Side-chain replacements in an antibody Fv against a bacterial nucleotidyltransferase domain-containing protein

The site on this bacterial nucleotidyltransferase domain-containing protein posed a mixed chemical problem. Its helices, strands and loops placed hydrophobic side chains among arginines and polar backbone groups, so a binder had to cover nonpolar surface without leaving buried polar atoms unpaired. Every structure and outcome described here was computed, and none came from a measurement.

Target sequence: MKEEITPVQTAREGIRSVLERHPEIRIALLFGSLASREARTDSDLDLAVAADQPLSAGLKGALIAELAQATGRPVDLVDLRTAAGLVLKEALTTGMRLRVTDHALLAGLVTRMWFDEADFEPYRRRILEARRKQWIGG

Starting Fv: VH: QITLKESGPTLVKPTQTLTLTCTFSGFSLSDLTVRVSWIRQPPGKALEWLALILTDNRSENNPSLKSRLTVTKDTSKNQVVLTMTNMDPVDTATYYCARSDILTQGLYWGQGTLVTVSS VL: DIQMTQSPSSLSTSVGDRVTITCRASQGIDDDLAWYQQKPGKAPKLLIYEATNLHSGVASRFSGSGSGTDFTFTISSLQPEDVATYFCQQDYNYPYTFGQGTKLEIK

Predicted structure:
């Protein structure tokens, strides 16, 4: 039984315990090396979150402290509402979904990533149109 | 319309290497949000997830098969390729490719291809 | 790996009956569970995601409940077109794993 708990499983349990205390966090994505089968016991925790509003400095600091305590790892916490460029892209494209309670928010974040990525515009216009129709109004 | 089609041999001998190709239409593998999985189902048995390949060619392989599996993609051909070495009769299964992304829930599955491993 | 155990393995019942299938995870998976329908010779079709949410275009007679380790899939009134194998899948952690399936038949 000793070999059953992986670094990802232990970290995931710690992250979920923190998220249970913070229902205002609507989206949480685990990314980076810890989100892969290549995770190590010393891998940093790369977590991207979105709340109803951009994280205040106080909330961000509290989350980092709680996550570090719950996982025993250095924490790099990304606010998806304010992230841009390569960090936003990495979190959305490679992240493991730990929480999604606001699907419209997630779609908005993906839409912003796509507007930032010129090379995807020609192939992704059809998906963006389907997404808008899904939310009615179409 | 989004479609996925698995292609490759339907019969291989034990110890041979299986190569399966999944060809996509209706979307592009250059899409940042698209993830492709390979999944198999032995006759009358549970589905078994084999591997996931991401936009940056990083793959997550089932650890029980990791040393036997290679997954690659060719975005210019809109294809994902599964290679599985040292085939054995227990690997007889229907092999599926499936697509998901972060925006949609669930998987779009190909029709599957039955691969039989026998002498 | 997270083991997914379904019950029953097969079920034979009548049109109009209520059908209940259960799925148990070997550890907590929150609500990260999907239910699929697979008809003979066809690829699986998603019915329920995140344990309780009906996928778009799926008939309202299908439903799911549960969280943590114990999950239930229900067909409120069985129809002839519901003959299929049903299985659960966790997407909580890699490798994603599937239940063995429940073969549903009509008497």
């Amino acid at each position: 039984m000793k070999e059953e708990i992986t670094p990802v499983q232990t970290a995931r349990e710690g992250i979920r315990s923190v998220l249970e205390r913070h229902p205002e966090i609507r989206i949480a994505l685990l990314f980076g090396s810890l989100a892969s089968r290549e995770a190590r016991t010393d891998s940093d925790l790369d977590l991207a979150v979105a709340a109803d509003q951009p994280l205040s400095a106080g909330l961000k600091g509290a989350l980092i402290a709680e996550l570090a305590q719950a996982t025993g790892r250095p924490v790099d916490l990304v606010d998806l509402r304010t992230a841009a460029g390569l960090v936003l892209k990495e979190a959305l494209t490679t992240g493991m979904r730990l929480r999604v309670t606001d699907h419209a928010l997630l779609a908005g974040l993906v839409t912003r990533m796509w507007f930032d990525e010129a090379d995807f515009e020609p192939y992704r216009r059809r998906i963006l149109e389907a997404r808008r129709k899904q939310w009615i109004g179409g | 319309q989004i479609t996925l089609k698995e292609s490759g041999p339907t019969l291989v001998k034990p110890t041979q290497t299986l190569t399966l190709t999944c060809t996509f239409s209706g979307f592009s593998l250059s899409d940042l949000t698209v993830r492709v999985s390979w999944i198999r189902q032995p006759p009358g048995k549970a589905l078994e997830w084999l591997a996931l390949i991401l936009t940056d060619n990083r793959s997550e392989n089932n650890p029980s098969l990791k040393s036997r599996l290679t997954v690659t993609k060719d975005t210019s051909k809109n294809q994902v390729v599964l290679t599985m070495t040292n085939m054995d009769p227990v690997d007889t299964a229907t092999y599926y490719c499936a697509r998901s992304d972060i925006l949609t829930q669930g998987l779009y599955w190909g029709q599957g291809t039955l691969v039989t491993v026998s002498s | 790996d997270i083991q997914m155990t379904q019950s029953p393995s097969s079920l034979s019942t009548s049109v109009g009956d209520r059908v209940t299938i259960t799925c148990r995870a070997s550890q907590g998976i929150d609500d990260d569970l999907a239910w699929y329908q697979q008809k003979p010779g066809k690829a699986p079709k998603l019915l329920i995601y995140e344990a309780t949410n009906l996928h778009s275009g799926v008939a309202s007679r299908f439903s799911g409940s549960g969280s943590g380790t114990d999950f239930t899939f229900t067909i409120s009134s069985l129809q002839p077109e519901d003959v299929a194998t049903y299985f659960c899948q966790q997407d909580y952690n890699y490798p994603y794993t599937f239940g063995q399936g429940t073969k549903l038949e009509i008497k």

Residues were numbered sequentially along each chain, not by an antibody scheme. A script made each replacement in the incumbent, the best design up to that point. The first incumbent, the starting Fv, could not be placed reliably on the target.

The first design carried heavy L32V in CDR-H1, where the leucine had no assignable contacts. It was predicted to leave binding about unchanged, and the incumbent stayed. The valine rested against target T93 in a helix, but that contact brought no evident advantage.

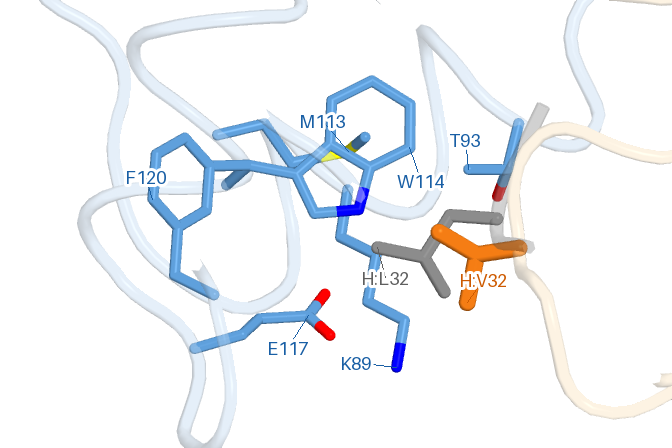
Heavy L32V near target K89, T93, M113 and E117, with the old side chain gray, the new one orange and target residues blue. Each close-up shows one of several predicted models, with close polar atoms joined by dashes; the text goes by what most predictions agree on, which may be fewer bonds.

Light Y92F removed the hydroxyl from a CDR-L3 tyrosine whose partners were likewise unknown. The design performed on a par with the incumbent in silico and was not kept. Its placement remained uncertain, which left the role of the hydroxyl open.

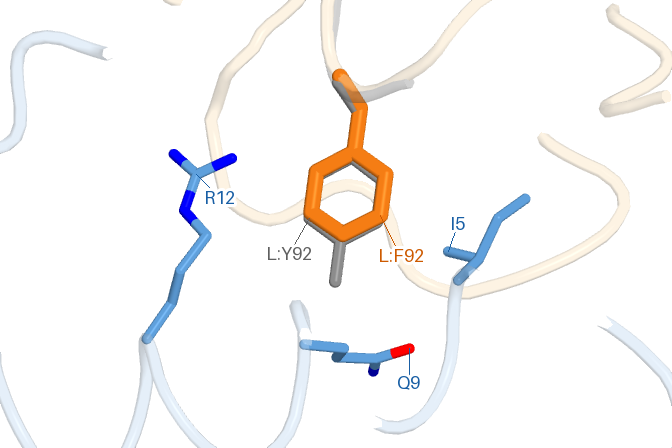
Light Y92F near target I5, Q9 and R12, with the old binder overlaid on the new pose.

Light Y94R exchanged another CDR-L3 tyrosine, also without defined contacts, for a flexible cation. The replacement was computed to be neutral, so the tyrosine stayed. The arginine formed a hydrogen bond to the backbone of target A35, a loop contact that apparently offered no net gain.

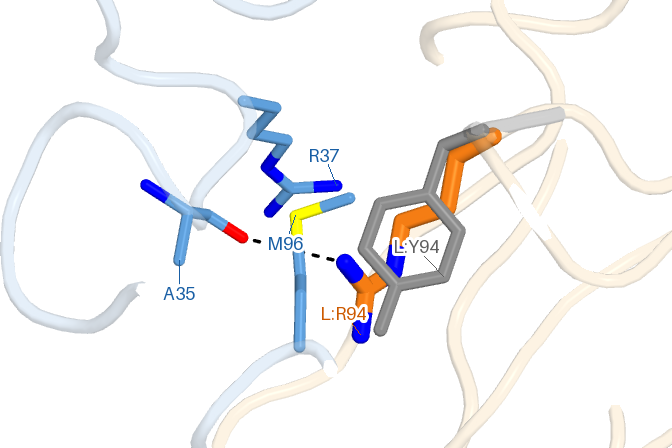
Light Y94R beside target A35, R37 and M96.

Heavy R35L put a hydrophobic side chain in place of a CDR-H1 arginine with no established partner. It was predicted to diminish binding and was dropped. No dependable pose emerged, so contacts could not explain the loss.

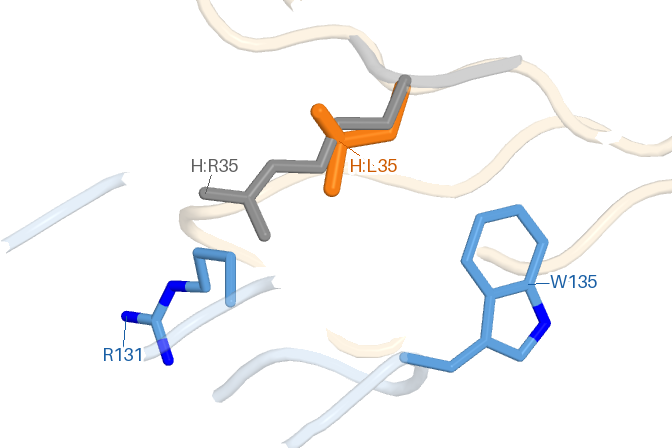
Heavy R35L with target R131 and W135, the old binder superimposed on the new pose.

Heavy R35G removed the side chain of the same arginine altogether. This design underperformed the incumbent in silico and also lacked a reliable pose. Together with the leucine result, it suggested that the charge or hydrogen-bonding reach of arginine mattered here.

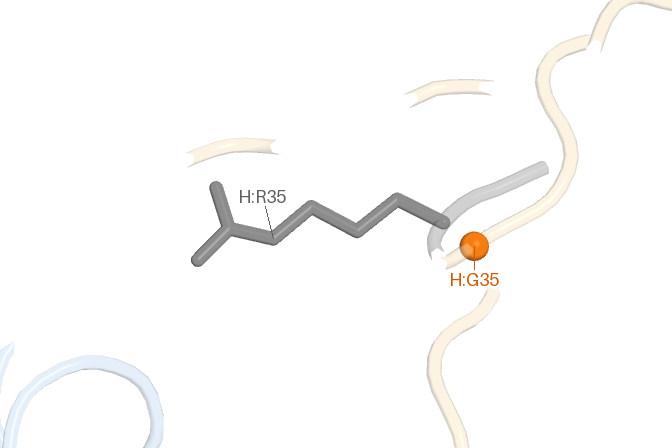
Heavy R35G with the old binder overlaid on the new pose and no target residue near enough to draw.

Heavy L32F introduced an aromatic ring at the CDR-H1 leucine, whose contacts were still unresolved. The replacement was computed to be unfavorable and was discarded. The complex stayed poorly defined; since the smaller valine had been tolerated, excess bulk was a possible cause.

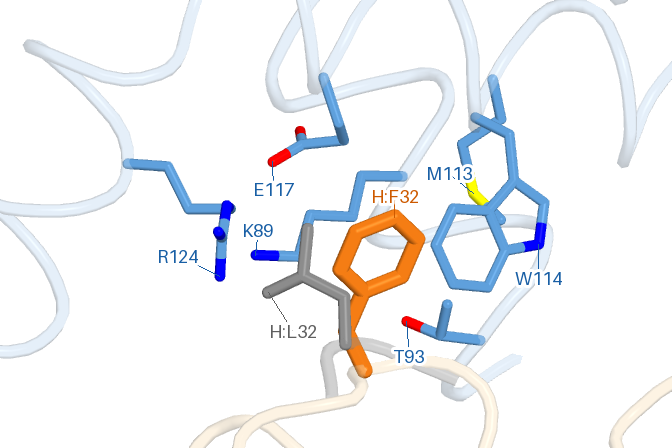
Heavy L32F near target K89, T93, M113 and W114, with the old binder laid over the new pose.

In CDR-L3, light N93F replaced a small polar amide, without known contacts, with a phenyl ring. It was predicted to boost binding, and the design became the incumbent. The ring packed against target V8 from a helix, R37 from a loop and M96 from a strand. Filling the nonpolar space between these elements probably helped anchor the Fv, which now had a defined pose.

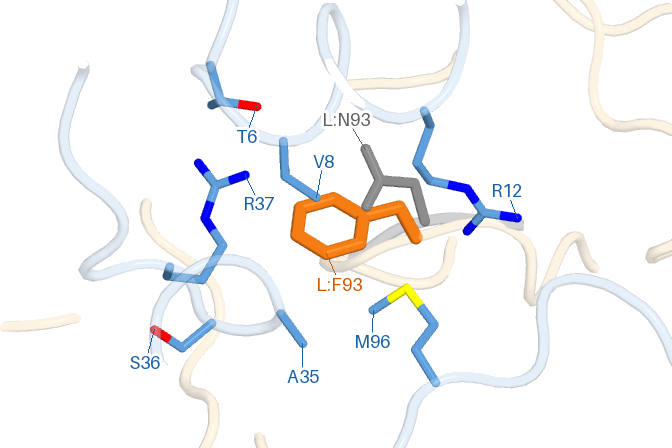
Light N93F among target V8, A35, S36, R37 and M96.

Heavy R35I was made in this new background, where the arginine donated hydrogen bonds to the backbone of target T93 and G95. The design underperformed by a wide margin in silico and could no longer be placed with confidence. Isoleucine, like leucine and glycine, has no side-chain donor for backbone carbonyls, which plausibly accounted for all three losses.

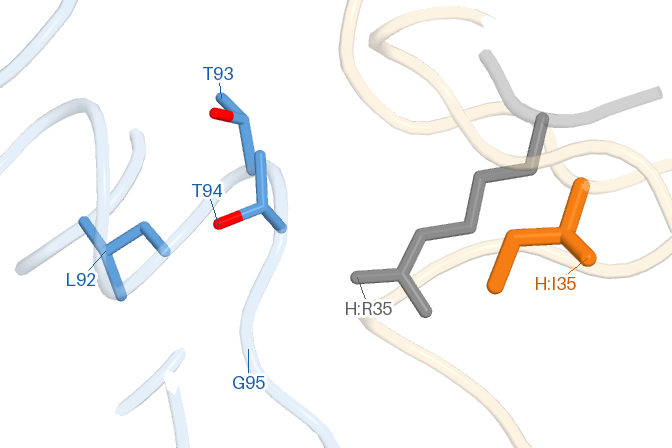
Heavy R35I beside target L92, T93, T94 and G95.

Heavy L32I moved the branch point of a leucine that lay against target M113, W114 and E117. Predicted binding was essentially the same, and leucine was retained. The isoleucine kept target M113 and E117, gave up W114, and reached K89 and T93. This helical surface seemed to accept several aliphatic shapes, although the larger phenylalanine had fared worse.

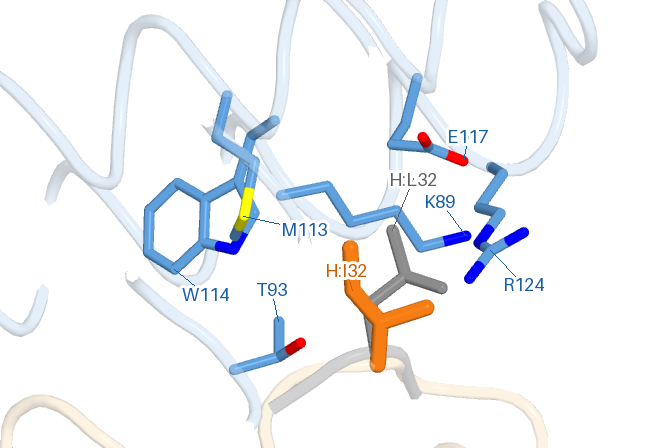
Heavy L32I among target K89, T93, M113, W114 and E117.

Heavy E60G stripped the side chain from a CDR-H2 glutamate that touched target S36 and hydrogen-bonded to the backbone of target R37. It was computed to be unfavorable and was not carried forward. Glycine only grazed target R37, while heavy I102 gained contact with target L29. That extra packing apparently did not make up for the looser hold on the loop.

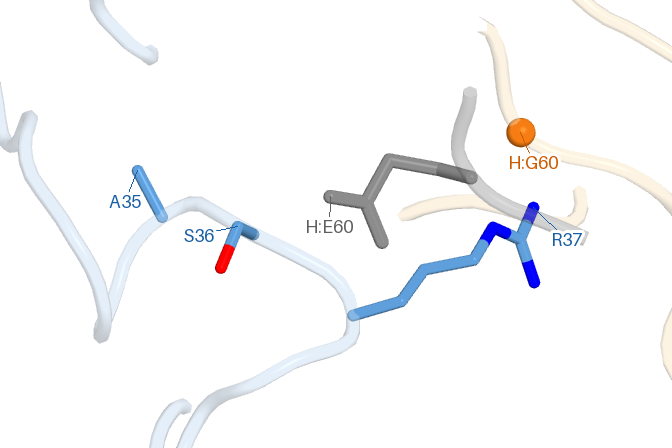
Heavy E60G next to target A35, S36 and R37.

Also in CDR-H2, heavy R58Y replaced an arginine that hydrogen-bonded to the backbone of target T94. The design outperformed the incumbent in silico and took its place, now carrying light N93F + heavy R58Y. The tyrosine settled against target S36. Elsewhere, heavy D31 gained packing with target W114, heavy L32 with target K89, and heavy E60 with target R37. A neutral ring may have seated the heavy chain better beside an arginine-bearing loop than another positive charge did.

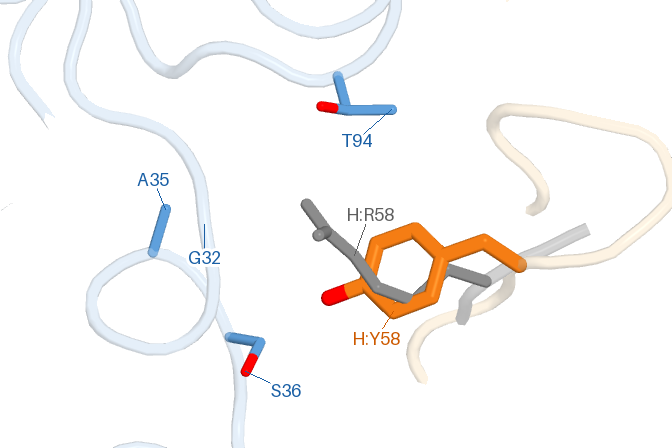
Heavy R58Y with target G32, A35, S36 and T94.

Light G28Y added a large ring at a CDR-L1 glycine that only brushed target Q9. The replacement was predicted to diminish binding, and glycine stayed. The tyrosine reached target R16, but the salt bridge from light D30 to target R12 disappeared, as did the packing of light Q27 on target Q9 and heavy I102 on target R97. The added bulk, or the loss of glycine's backbone freedom, probably disturbed more useful contacts.

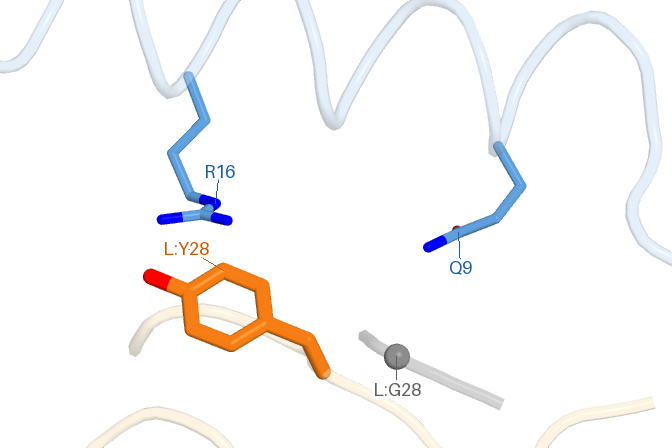
Light G28Y near target Q9 and R16.

Heavy T104E placed an acid at a CDR-H3 threonine in marginal contact with target R97. Its computed effect was neutral, so the incumbent stood. The glutamate also scarcely reached target R97, and light E50 lost its salt bridge to that arginine. An extra negative charge in the vicinity evidently did not ensure an ion pair.

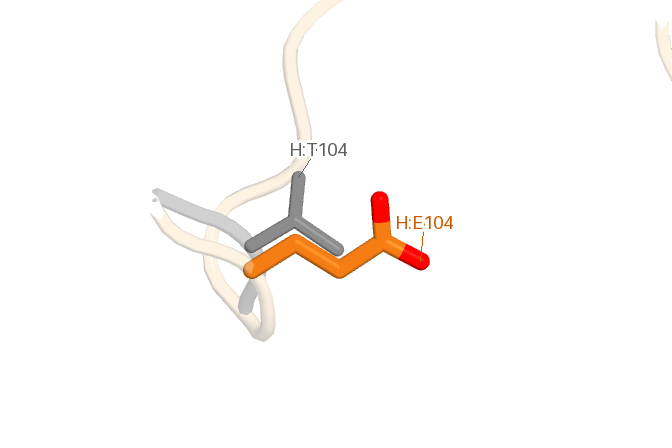
Heavy T104E, with no target residue close enough to be shown.

Light F93M substituted a flexible thioether for the ring nestled among target V8, A35, S36, R37 and M96. It was computed to be strongly unfavorable and was rejected. The pose shifted, and methionine lay against target Q9 instead. Light Q27 lost its packing on target Q9, and light Y94 lost both its packing and its backbone hydrogen bond with target R37. As with asparagine, the likely deficit was the broad, rigid face of a ring; hydrophobicity alone seemed insufficient.

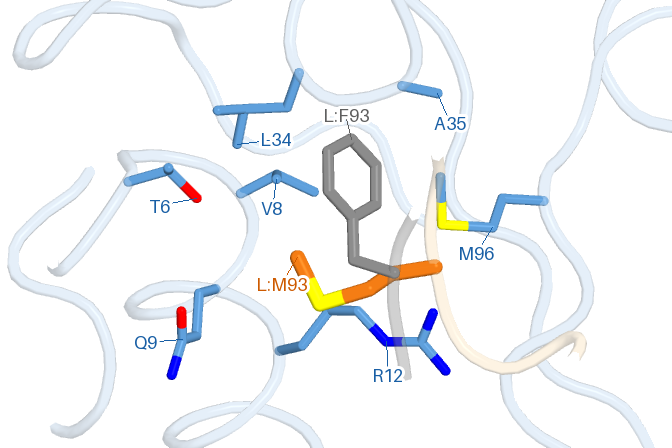
Light F93M with target V8, Q9, A35 and M96.

Heavy D101T removed the charge from a CDR-H3 aspartate that made no persistent contact with the target. The design was predicted to boost binding and became the incumbent. Threonine made no lasting contact either, so the interface did not explain the gain. An effect on loop conformation was conceivable.

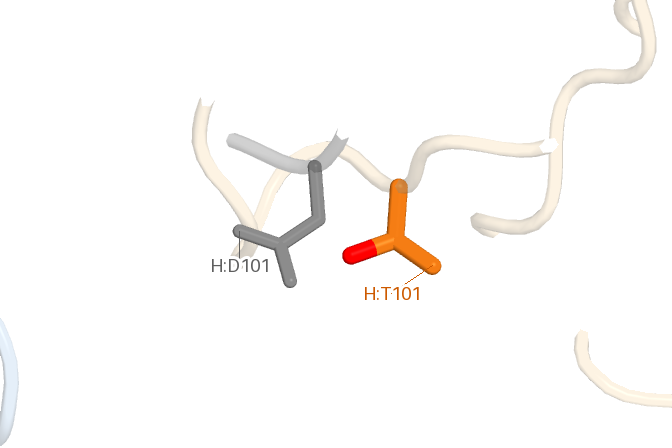
Heavy D101T, with no target residue within drawing distance.

Light Y94R was then tried in this incumbent, where the tyrosine packed against target R37 and M96 and made a backbone hydrogen bond to R37. The design underperformed in silico and was set aside. Arginine again bonded to the backbone of target A35, and heavy T104 gained a backbone hydrogen bond to target R97. However, packing was lost between heavy Y58 and target T94, heavy E60 and target S36, and light F93 and target A35. A replacement that had been neutral in the poorly placed starting Fv probably cost more once there was an organized interface to disrupt.

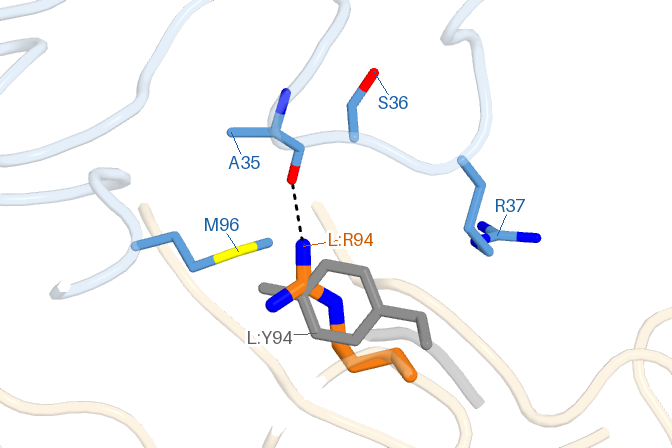
Light Y94R beside target A35, S36, R37 and M96.

The best design of the series combined light N93F + heavy R58Y + heavy D101T. It far outperformed the starting Fv in silico, and its interface was modelled with confidence.

Final Fv: VH: QITLKESGPTLVKPTQTLTLTCTFSGFSLSDLTVRVSWIRQPPGKALEWLALILTDNYSENNPSLKSRLTVTKDTSKNQVVLTMTNMDPVDTATYYCARSTILTQGLYWGQGTLVTVSS VL: DIQMTQSPSSLSTSVGDRVTITCRASQGIDDDLAWYQQKPGKAPKLLIYEATNLHSGVASRFSGSGSGTDFTFTISSLQPEDVATYFCQQDYFYPYTFGQGTKLEIK

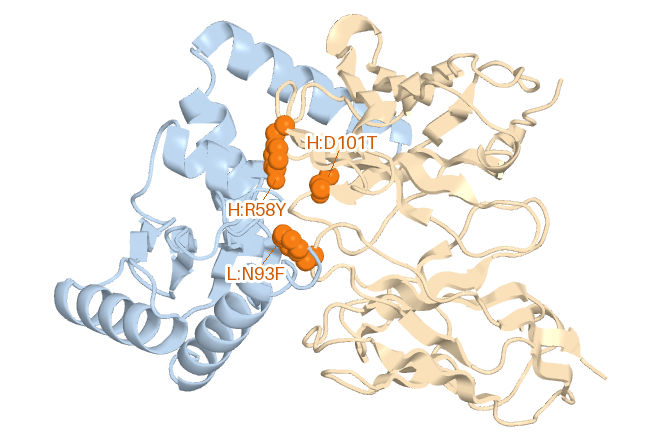
The whole final complex, with the target pale blue, the binder pale orange and side chains that differ from the start as orange spheres.

Overall, the predictions favored aromatic rings around the target loop from A35 to R37. Phenylalanine at light 93 linked that loop to target V8 and M96, supported by tyrosines at light 94 and heavy 58. They also favored polar side chains able to reach target backbone: arginine at heavy 35 for T93 and G95, and glutamate at heavy 60 for R37. A modest aliphatic residue suited heavy 32, near target M113, and threonine was preferred to aspartate at heavy 101 for unclear reasons.

In the final model, acids met the target's arginines, with light D30 pairing with R12 and R16, light D32 with R12, and light E50 with R97. Heavy L103 covered target L106, A107 and V110, though neither it nor those acids were varied. The predictions argued against aromatic bulk at heavy 32 or light 28, against removing the hydrogen-bonding side chains at heavy 35 and 60, and against trading the seated rings at light 93 and 94 for flexible chains.